A histidine on a loop marked one edge of the binding site, where it met the end of a binder helix. The target was an SDR family oxidoreductase from Enterobacterales, and the binder was a 64-residue minibinder. All structures and effects described here were predicted by a model, and none was checked by experiment.

Target sequence: MYGASKLAGEIAAAEACPKHIILRTAWVFGAHGGNFVKTMIRLAQDRTELNVVGDQFGGPTYAGDIAEALLLIAGKVCDKNFSAWGVYHFTGAPYINWAGFAEQIMQRAYVCGITSHLTKINPIPSSDYPTPAKRPANSMLNCDKIHEIFGIVPSDWQAALNDIVSYAAKE

Starting binder: EITFFLYLDSDKKFKISRLDEDGKPVILRLNKNGIYKAEYDDDDDDDVIKKLSEKLKKFIAKAF

That histidine, target His32, hydrogen-bonded to binder Glu54 and lay against Lys58 and Ala61. The binder's first strand paired with a target strand, with backbone hydrogen bonds joining binder Ile2, Phe4 and Leu6 to target Thr25, Leu23 and Ile21, respectively. Its second helix laid Leu52, Leu56 and Ile60 along the target helix bearing Ala67, Leu70 and Leu71. Each mutant was compared with the reference, meaning the best design up to that point.

## Asp22Glu

The Asp22Glu substitution left predicted affinity essentially unchanged. This binder loop position made no lasting target contact with either acid, so the extra methylene apparently had little to act on. The starting design remained the reference.

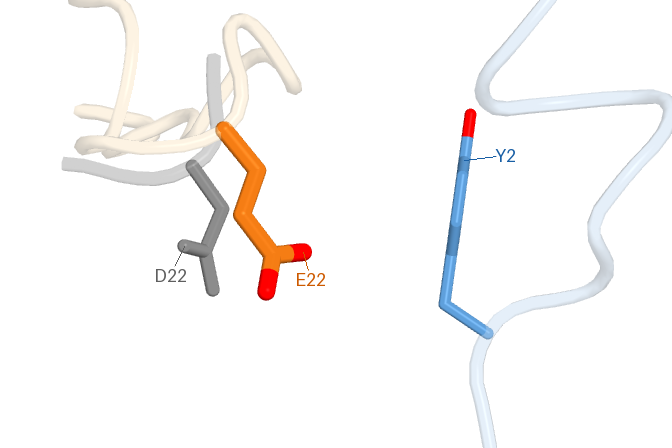
Asp22Glu is shown near target Tyr2, with the old side chain in gray, the new one in orange and the target in blue. Throughout, dashed lines are the polar contacts of just the one model drawn; the description keeps to bonds found in a majority of the models.

## Glu21Asp

With Glu21Asp, predicted affinity was again about the same. Shortening the neighboring loop residue preserved its charge, and neither version engaged the target consistently. The substitution was not kept.

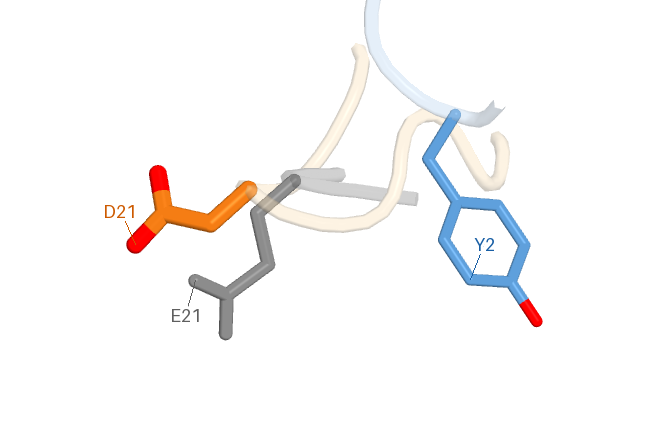
Glu21Asp is shown with target Tyr2.

## Glu1Phe and Leu56Ala

Combining Glu1Phe with Leu56Ala lowered predicted affinity. Binder Glu1 had only grazed target Arg24, Thr25 and Ala26, whereas Leu56 had rested against target Ala67 and Leu71. The mutant could not be placed reliably, leaving its contacts unknown. Lost hydrophobic packing between the helices was a plausible cause, but the new phenylalanine could also have contributed.

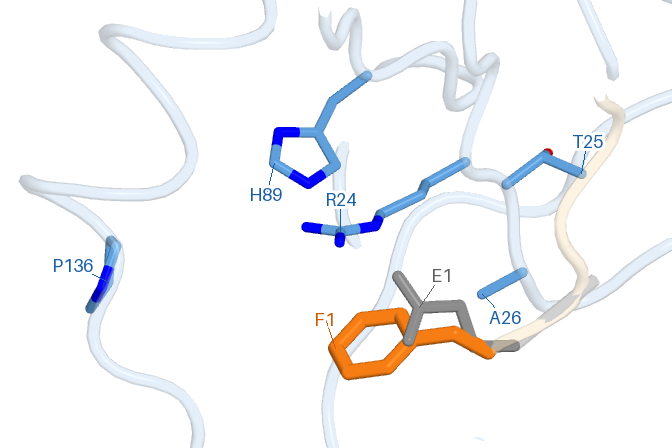
Glu1Phe is shown with target Arg24, Thr25, Ala26, His89 and Pro136.

## Leu52Tyr and Ala61Leu

Predicted affinity was lower for the mutant carrying Leu52Tyr and Ala61Leu. In the binder's second helix, Leu52 had touched target Leu71, and Ala61 had sat against target His32. Both replacements were bulkier and may have crowded the interface, although no dependable complex emerged to show this.

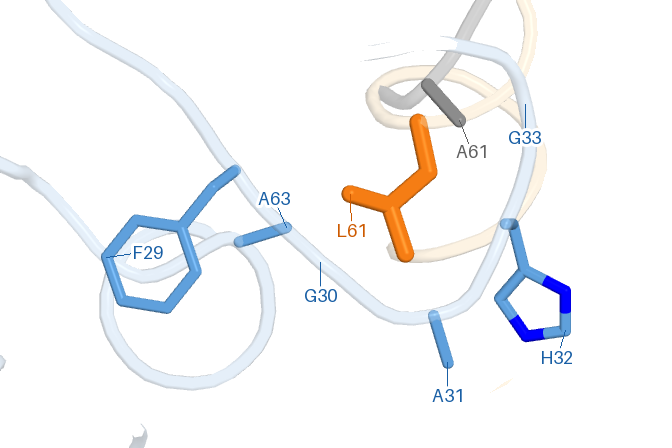
Ala61Leu is overlaid on the reference pose, beside target Phe29 through Gly33 and Ala63.

## Glu1Leu

Glu1Leu made no appreciable difference to predicted affinity. Like the glutamate, the leucine at the binder's N-terminus only brushed the target, now at Thr25, Ala26 and Leu141. A hydrophobic side chain generally helps when it becomes buried, and this one probably stayed too exposed.

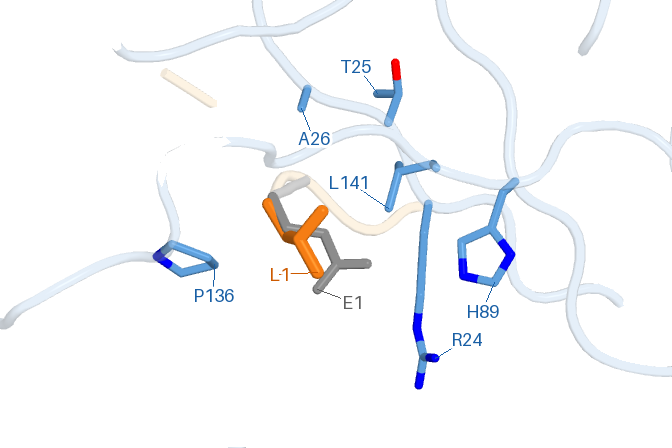
Glu1Leu is shown among target residues including Arg24, Thr25, Ala26 and Leu141.

## Tyr7Phe

The Tyr7Phe mutant roughly matched the reference in predicted affinity. On the binder's first strand, tyrosine had leaned on target Cys17 and His20, and phenylalanine retained the His20 contact. The hydroxyl therefore seemed dispensable, and the reference stayed as it was.

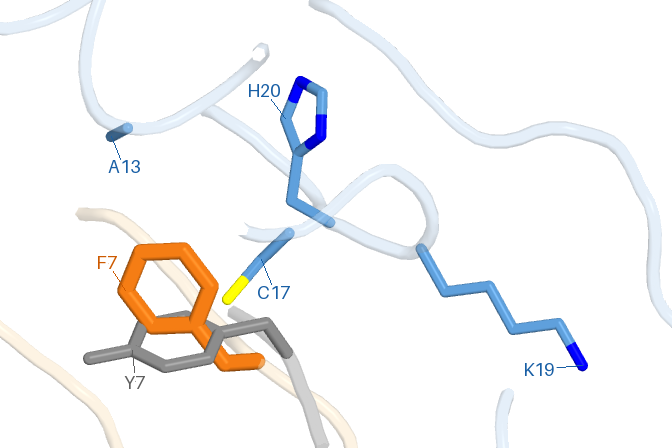
Tyr7Phe is shown with target Ala13, Cys17, Lys19 and His20.

## Ile49Arg

Predicted affinity was far higher with Ile49Arg. The isoleucine, in the binder's second helix, had no persistent target partner, but arginine formed a salt bridge with target Glu68. That glutamate lay on the same helix as Ala67 and Leu71, so a long, positively charged side chain probably added an electrostatic anchor at the rim of the hydrophobic patch. This mutant became the reference.

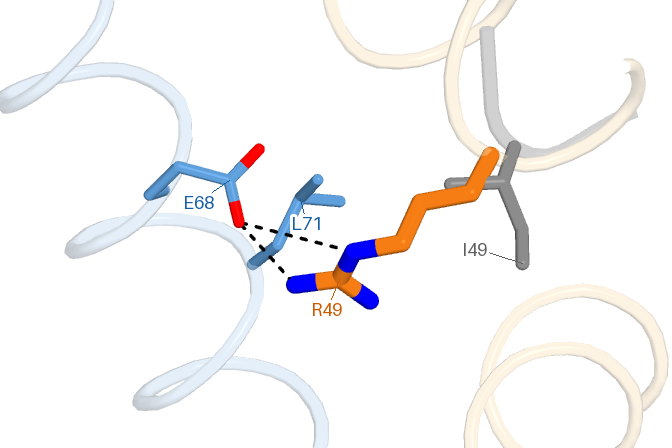
Ile49Arg is shown with target Glu68 and Leu71.

## Phe5Val

Added to the Arg49 design, Phe5Val left predicted affinity about level. The ring, on the binder's first strand, had covered target Glu10, Ala13 and Ile22, while valine reached only Ile22. Either the extra coverage mattered little or valine's preference for strands compensated. Phe5 was retained.

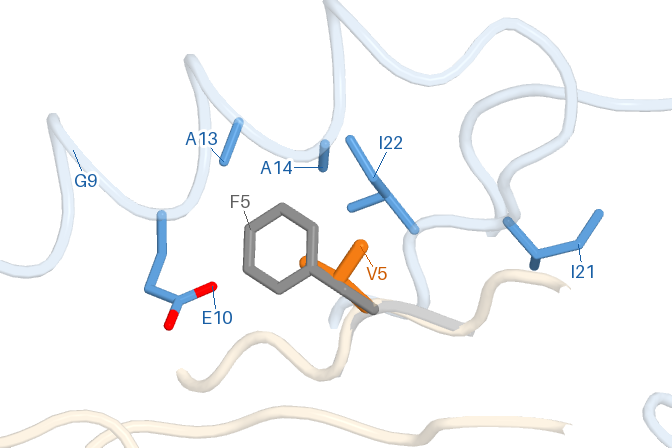
Phe5Val is shown among target residues including Glu10, Ala13 and Ile22.

## Phe4Ala

Phe4Ala gave a far lower predicted affinity. Binder Phe4 had shared a backbone hydrogen bond with target Leu23 and pressed against Thr25, whereas the mutant had no trustworthy placement. Alanine can make the same backbone bonds, so the loss pointed to the ring, which probably helped seat the strand. Neighboring side chains on a strand face opposite ways, which may explain the contrast with position 5.

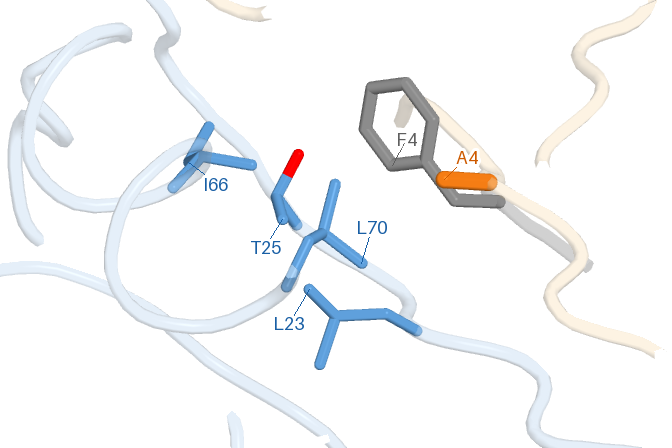
Phe4Ala is shown with target Leu23, Thr25, Ile66 and Leu70.

## Leu8Pro and Tyr36Ala

Together, Leu8Pro and Tyr36Ala raised predicted affinity. Binder Leu8 had skimmed target Cys17, Lys19, Val77 and Cys78, while proline settled against target Trp85. In the binder's first helix, Tyr36 had contacted target Cys78 and hydrogen-bonded to its backbone, and alanine gave up both interactions.

Proline often stacks well on aromatic rings, and here it lay beyond the paired stretch of strand, where its missing amide hydrogen may have cost little. Neither substitution was tried alone, however, so neither could take the credit. Both joined Arg49 in the new reference.

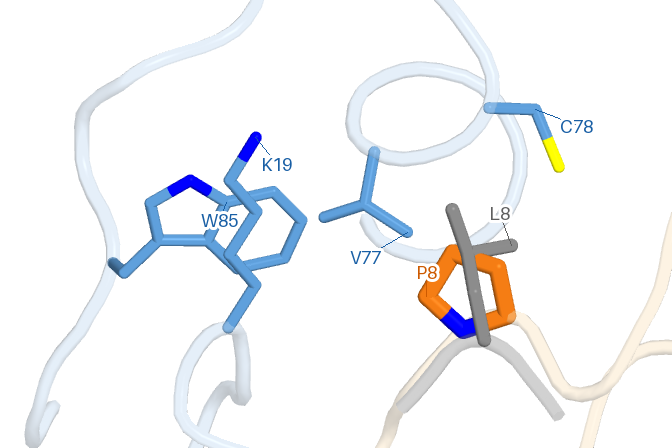
Leu8Pro is shown with target Lys19, Val77, Cys78 and Trp85.

## Asn31Asp and Asn33Glu

Predicted affinity fell when Asn31Asp was paired with Asn33Glu. These positions, in the binder's third strand and first helix, had no stable target contact before or after. The added negative charge might have disturbed the binder itself, but the contacts did not explain the result.

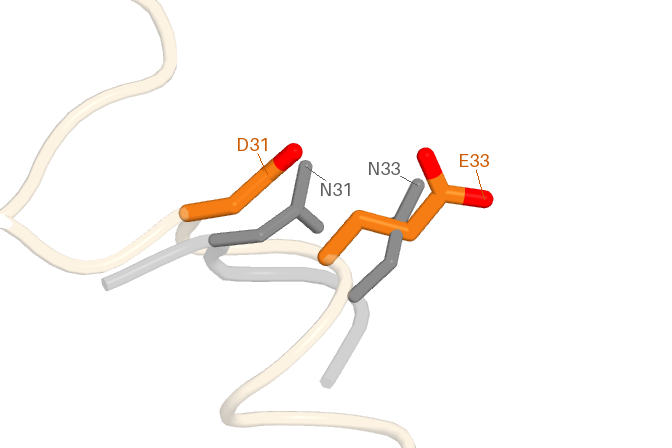
Asn31Asp and Asn33Glu are shown, with no target residue near enough to draw.

## Glu1Met and Ser53Leu

For Glu1Met with Ser53Leu, predicted affinity hardly moved. Both original residues had made only glancing contacts. Binder Met1 now lay against target Arg24 and Leu141, and Leu53, in the second helix, against target Ala67, Glu68 and Leu71. More contact thus brought no net predicted benefit, and the pair was not carried forward.

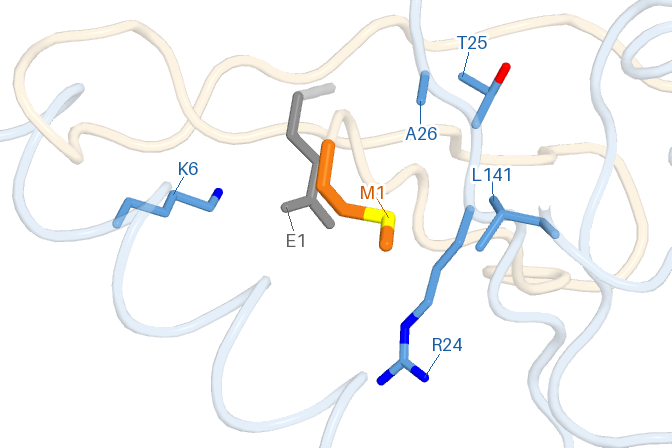
Glu1Met is shown with target Lys6, Arg24, Thr25, Ala26 and Leu141.

## Lys12Tyr

The Lys12Tyr mutant had a much lower predicted affinity. Neither residue at this binder loop position held on to the target. Elsewhere, binder Lys32 and Ile35 lost their contacts with target Cys78 and Ala74, while binder Leu19 met target Glu10. This suggested an indirect effect on how the first helix sat, though the cause remained unclear.

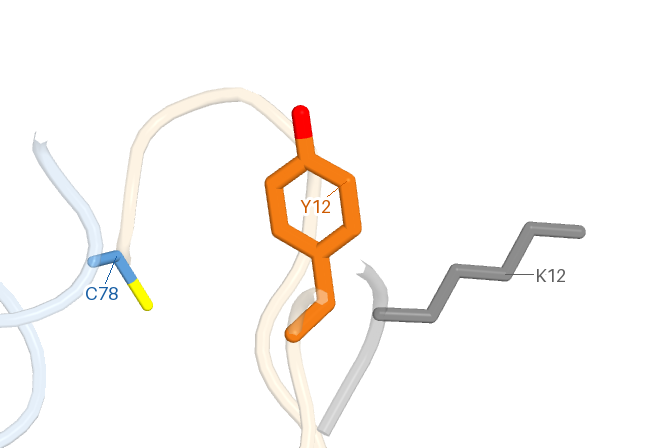
Lys12Tyr is shown near target Cys78, with the reference binder overlaid on the mutant's pose.

## Phe4Asp

Predicted affinity dropped steeply with Phe4Asp. In this reference, binder Phe4 paired with the backbone of target Leu23 and set its ring against target Ile66 and Leu70. The mutant yielded no credible bound arrangement. Burying a carboxylate among hydrocarbons is costly, but uncharged alanine had also fared very poorly, so loss of the large nonpolar side chain was the simplest shared explanation.

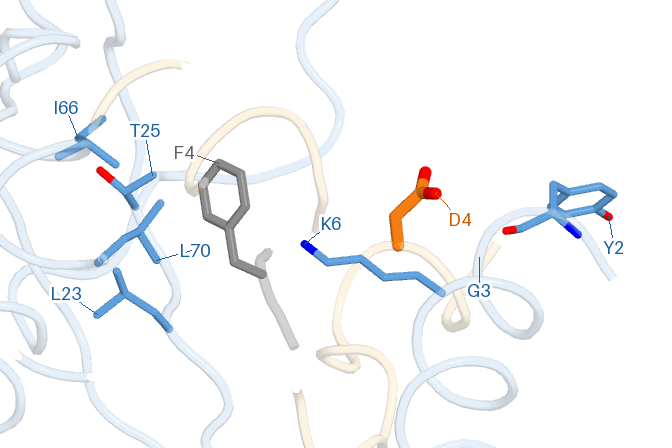
Phe4Asp is overlaid on the reference pose, among target residues including Leu23, Thr25, Ile66 and Leu70.

## Phe5Leu and Leu6Lys

Phe5Leu with Leu6Lys made predicted affinity far lower. Binder Leu6 had nestled among target Ile21, Leu70 and Ile73. Lysine instead lay against target Trp85 and near the like charge of target Lys19. Binder position 5 kept target His20 but traded Ala13 and Ile22 for Cys17.

The strand had slipped by two residues: binder position 6 paired with target Lys19 instead of Ile21, and binder Ile2 with Leu23 instead of Thr25. The shift plausibly avoided burying a charge, although the lysine's effect was not isolated.

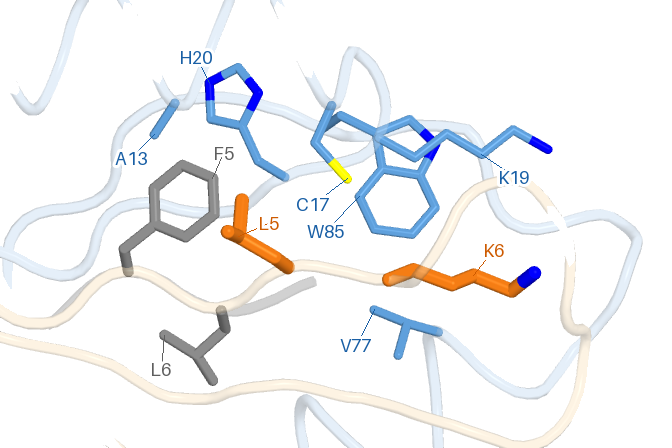
Leu6Lys and Phe5Leu are shown near target Cys17, Lys19, His20 and Trp85, with the reference binder overlaid on the mutant's pose.

## Phe5Met and Leu6Ile

A lower predicted affinity followed from Phe5Met and Leu6Ile. Both strand residues kept their target partners, and Ile6 also reached target Ala74. Meanwhile, binder Ile35 lost Ala74 and binder Thr3 lost target Arg24. Side-chain shape may have mattered as well as hydrophobicity, but the contacts did not single out either substitution.

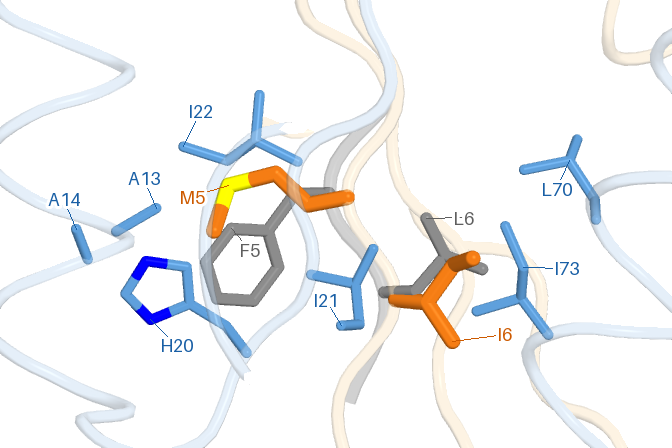
Leu6Ile and Phe5Met are shown among target residues including Ala13, His20, Ile21, Ile22, Leu70 and Ile73.

## Leu56Ala and Ala63Gln

With Leu56Ala and Ala63Gln, predicted affinity was much lower. Binder Ala56 still touched target Leu71 but no longer Ala67, and binder position 63, in the terminal loop, lost its faint contact with target His32 and Gly33. The binder shifted, breaking the salt bridge from Arg49 to target Glu68 and separating Leu52 from target Leu71. Both mutants containing Leu56Ala had lost ground, which implicated the leucine as a support for the helix, although it was never changed alone.

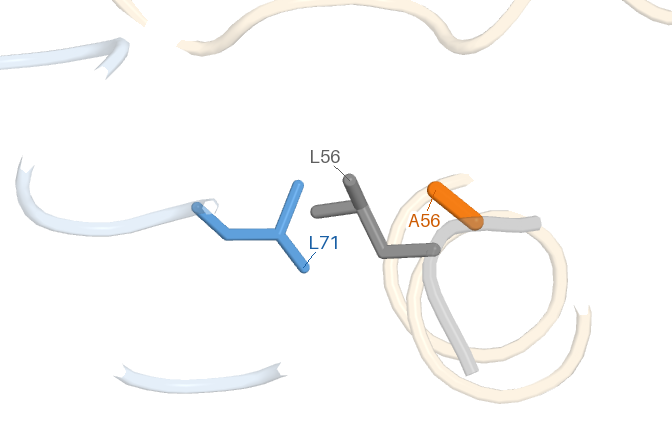
Leu56Ala is shown beside target Leu71, with the reference binder overlaid on the mutant's pose.

## Lys58Arg

Lys58Arg had no clear effect on predicted affinity. Either side chain, projecting from the binder's second helix, rested on target His32, suggesting that these two long, basic residues served equally well. The reference was unchanged.

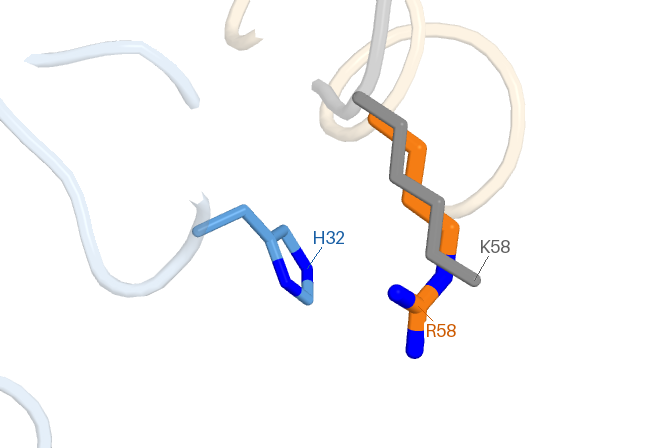
Lys58Arg is shown with target His32.

## What the target favored

The best design carried Leu8Pro, Tyr36Ala and Ile49Arg. Its interface was modelled with confidence, and its predicted affinity was far higher than that of the starting binder.

Final binder: EITFFLYPDSDKKFKISRLDEDGKPVILRLNKNGIAKAEYDDDDDDDVRKKLSEKLKKFIAKAF

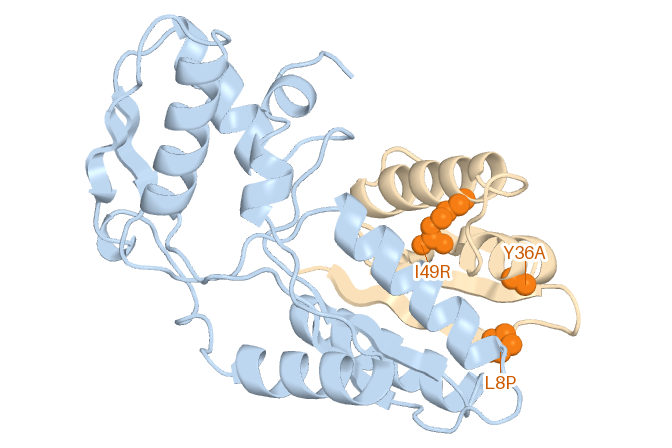
The whole final complex is shown with the target in pale blue, the binder in pale orange and the side chains that differ from the start as orange spheres.

The predictions favored a binder strand paired in register with target Ile21, Leu23 and Thr25. On that strand, they preferred a large nonpolar side chain, phenylalanine, at position 4 against target Ile66 and Leu70, and probably leucine at position 6 against Ile21, Leu70 and Ile73. On the second helix, they favored arginine at position 49 within reach of target Glu68 and, less certainly, leucine at position 56 over Ala67 and Leu71. Binder Pro8, beside target Trp85, was favored in combination with Ala36.

Binder positions 1, 5, 7, 21, 22 and 58 each tolerated a single substitution without predicted gain. The predictions argued against a small or charged residue at position 4 and against tyrosine at position 12. On the evidence of paired substitutions, they also disfavored lysine at position 6, alanine at position 56, added bulk at positions 52 and 61, and acids at positions 31 and 33.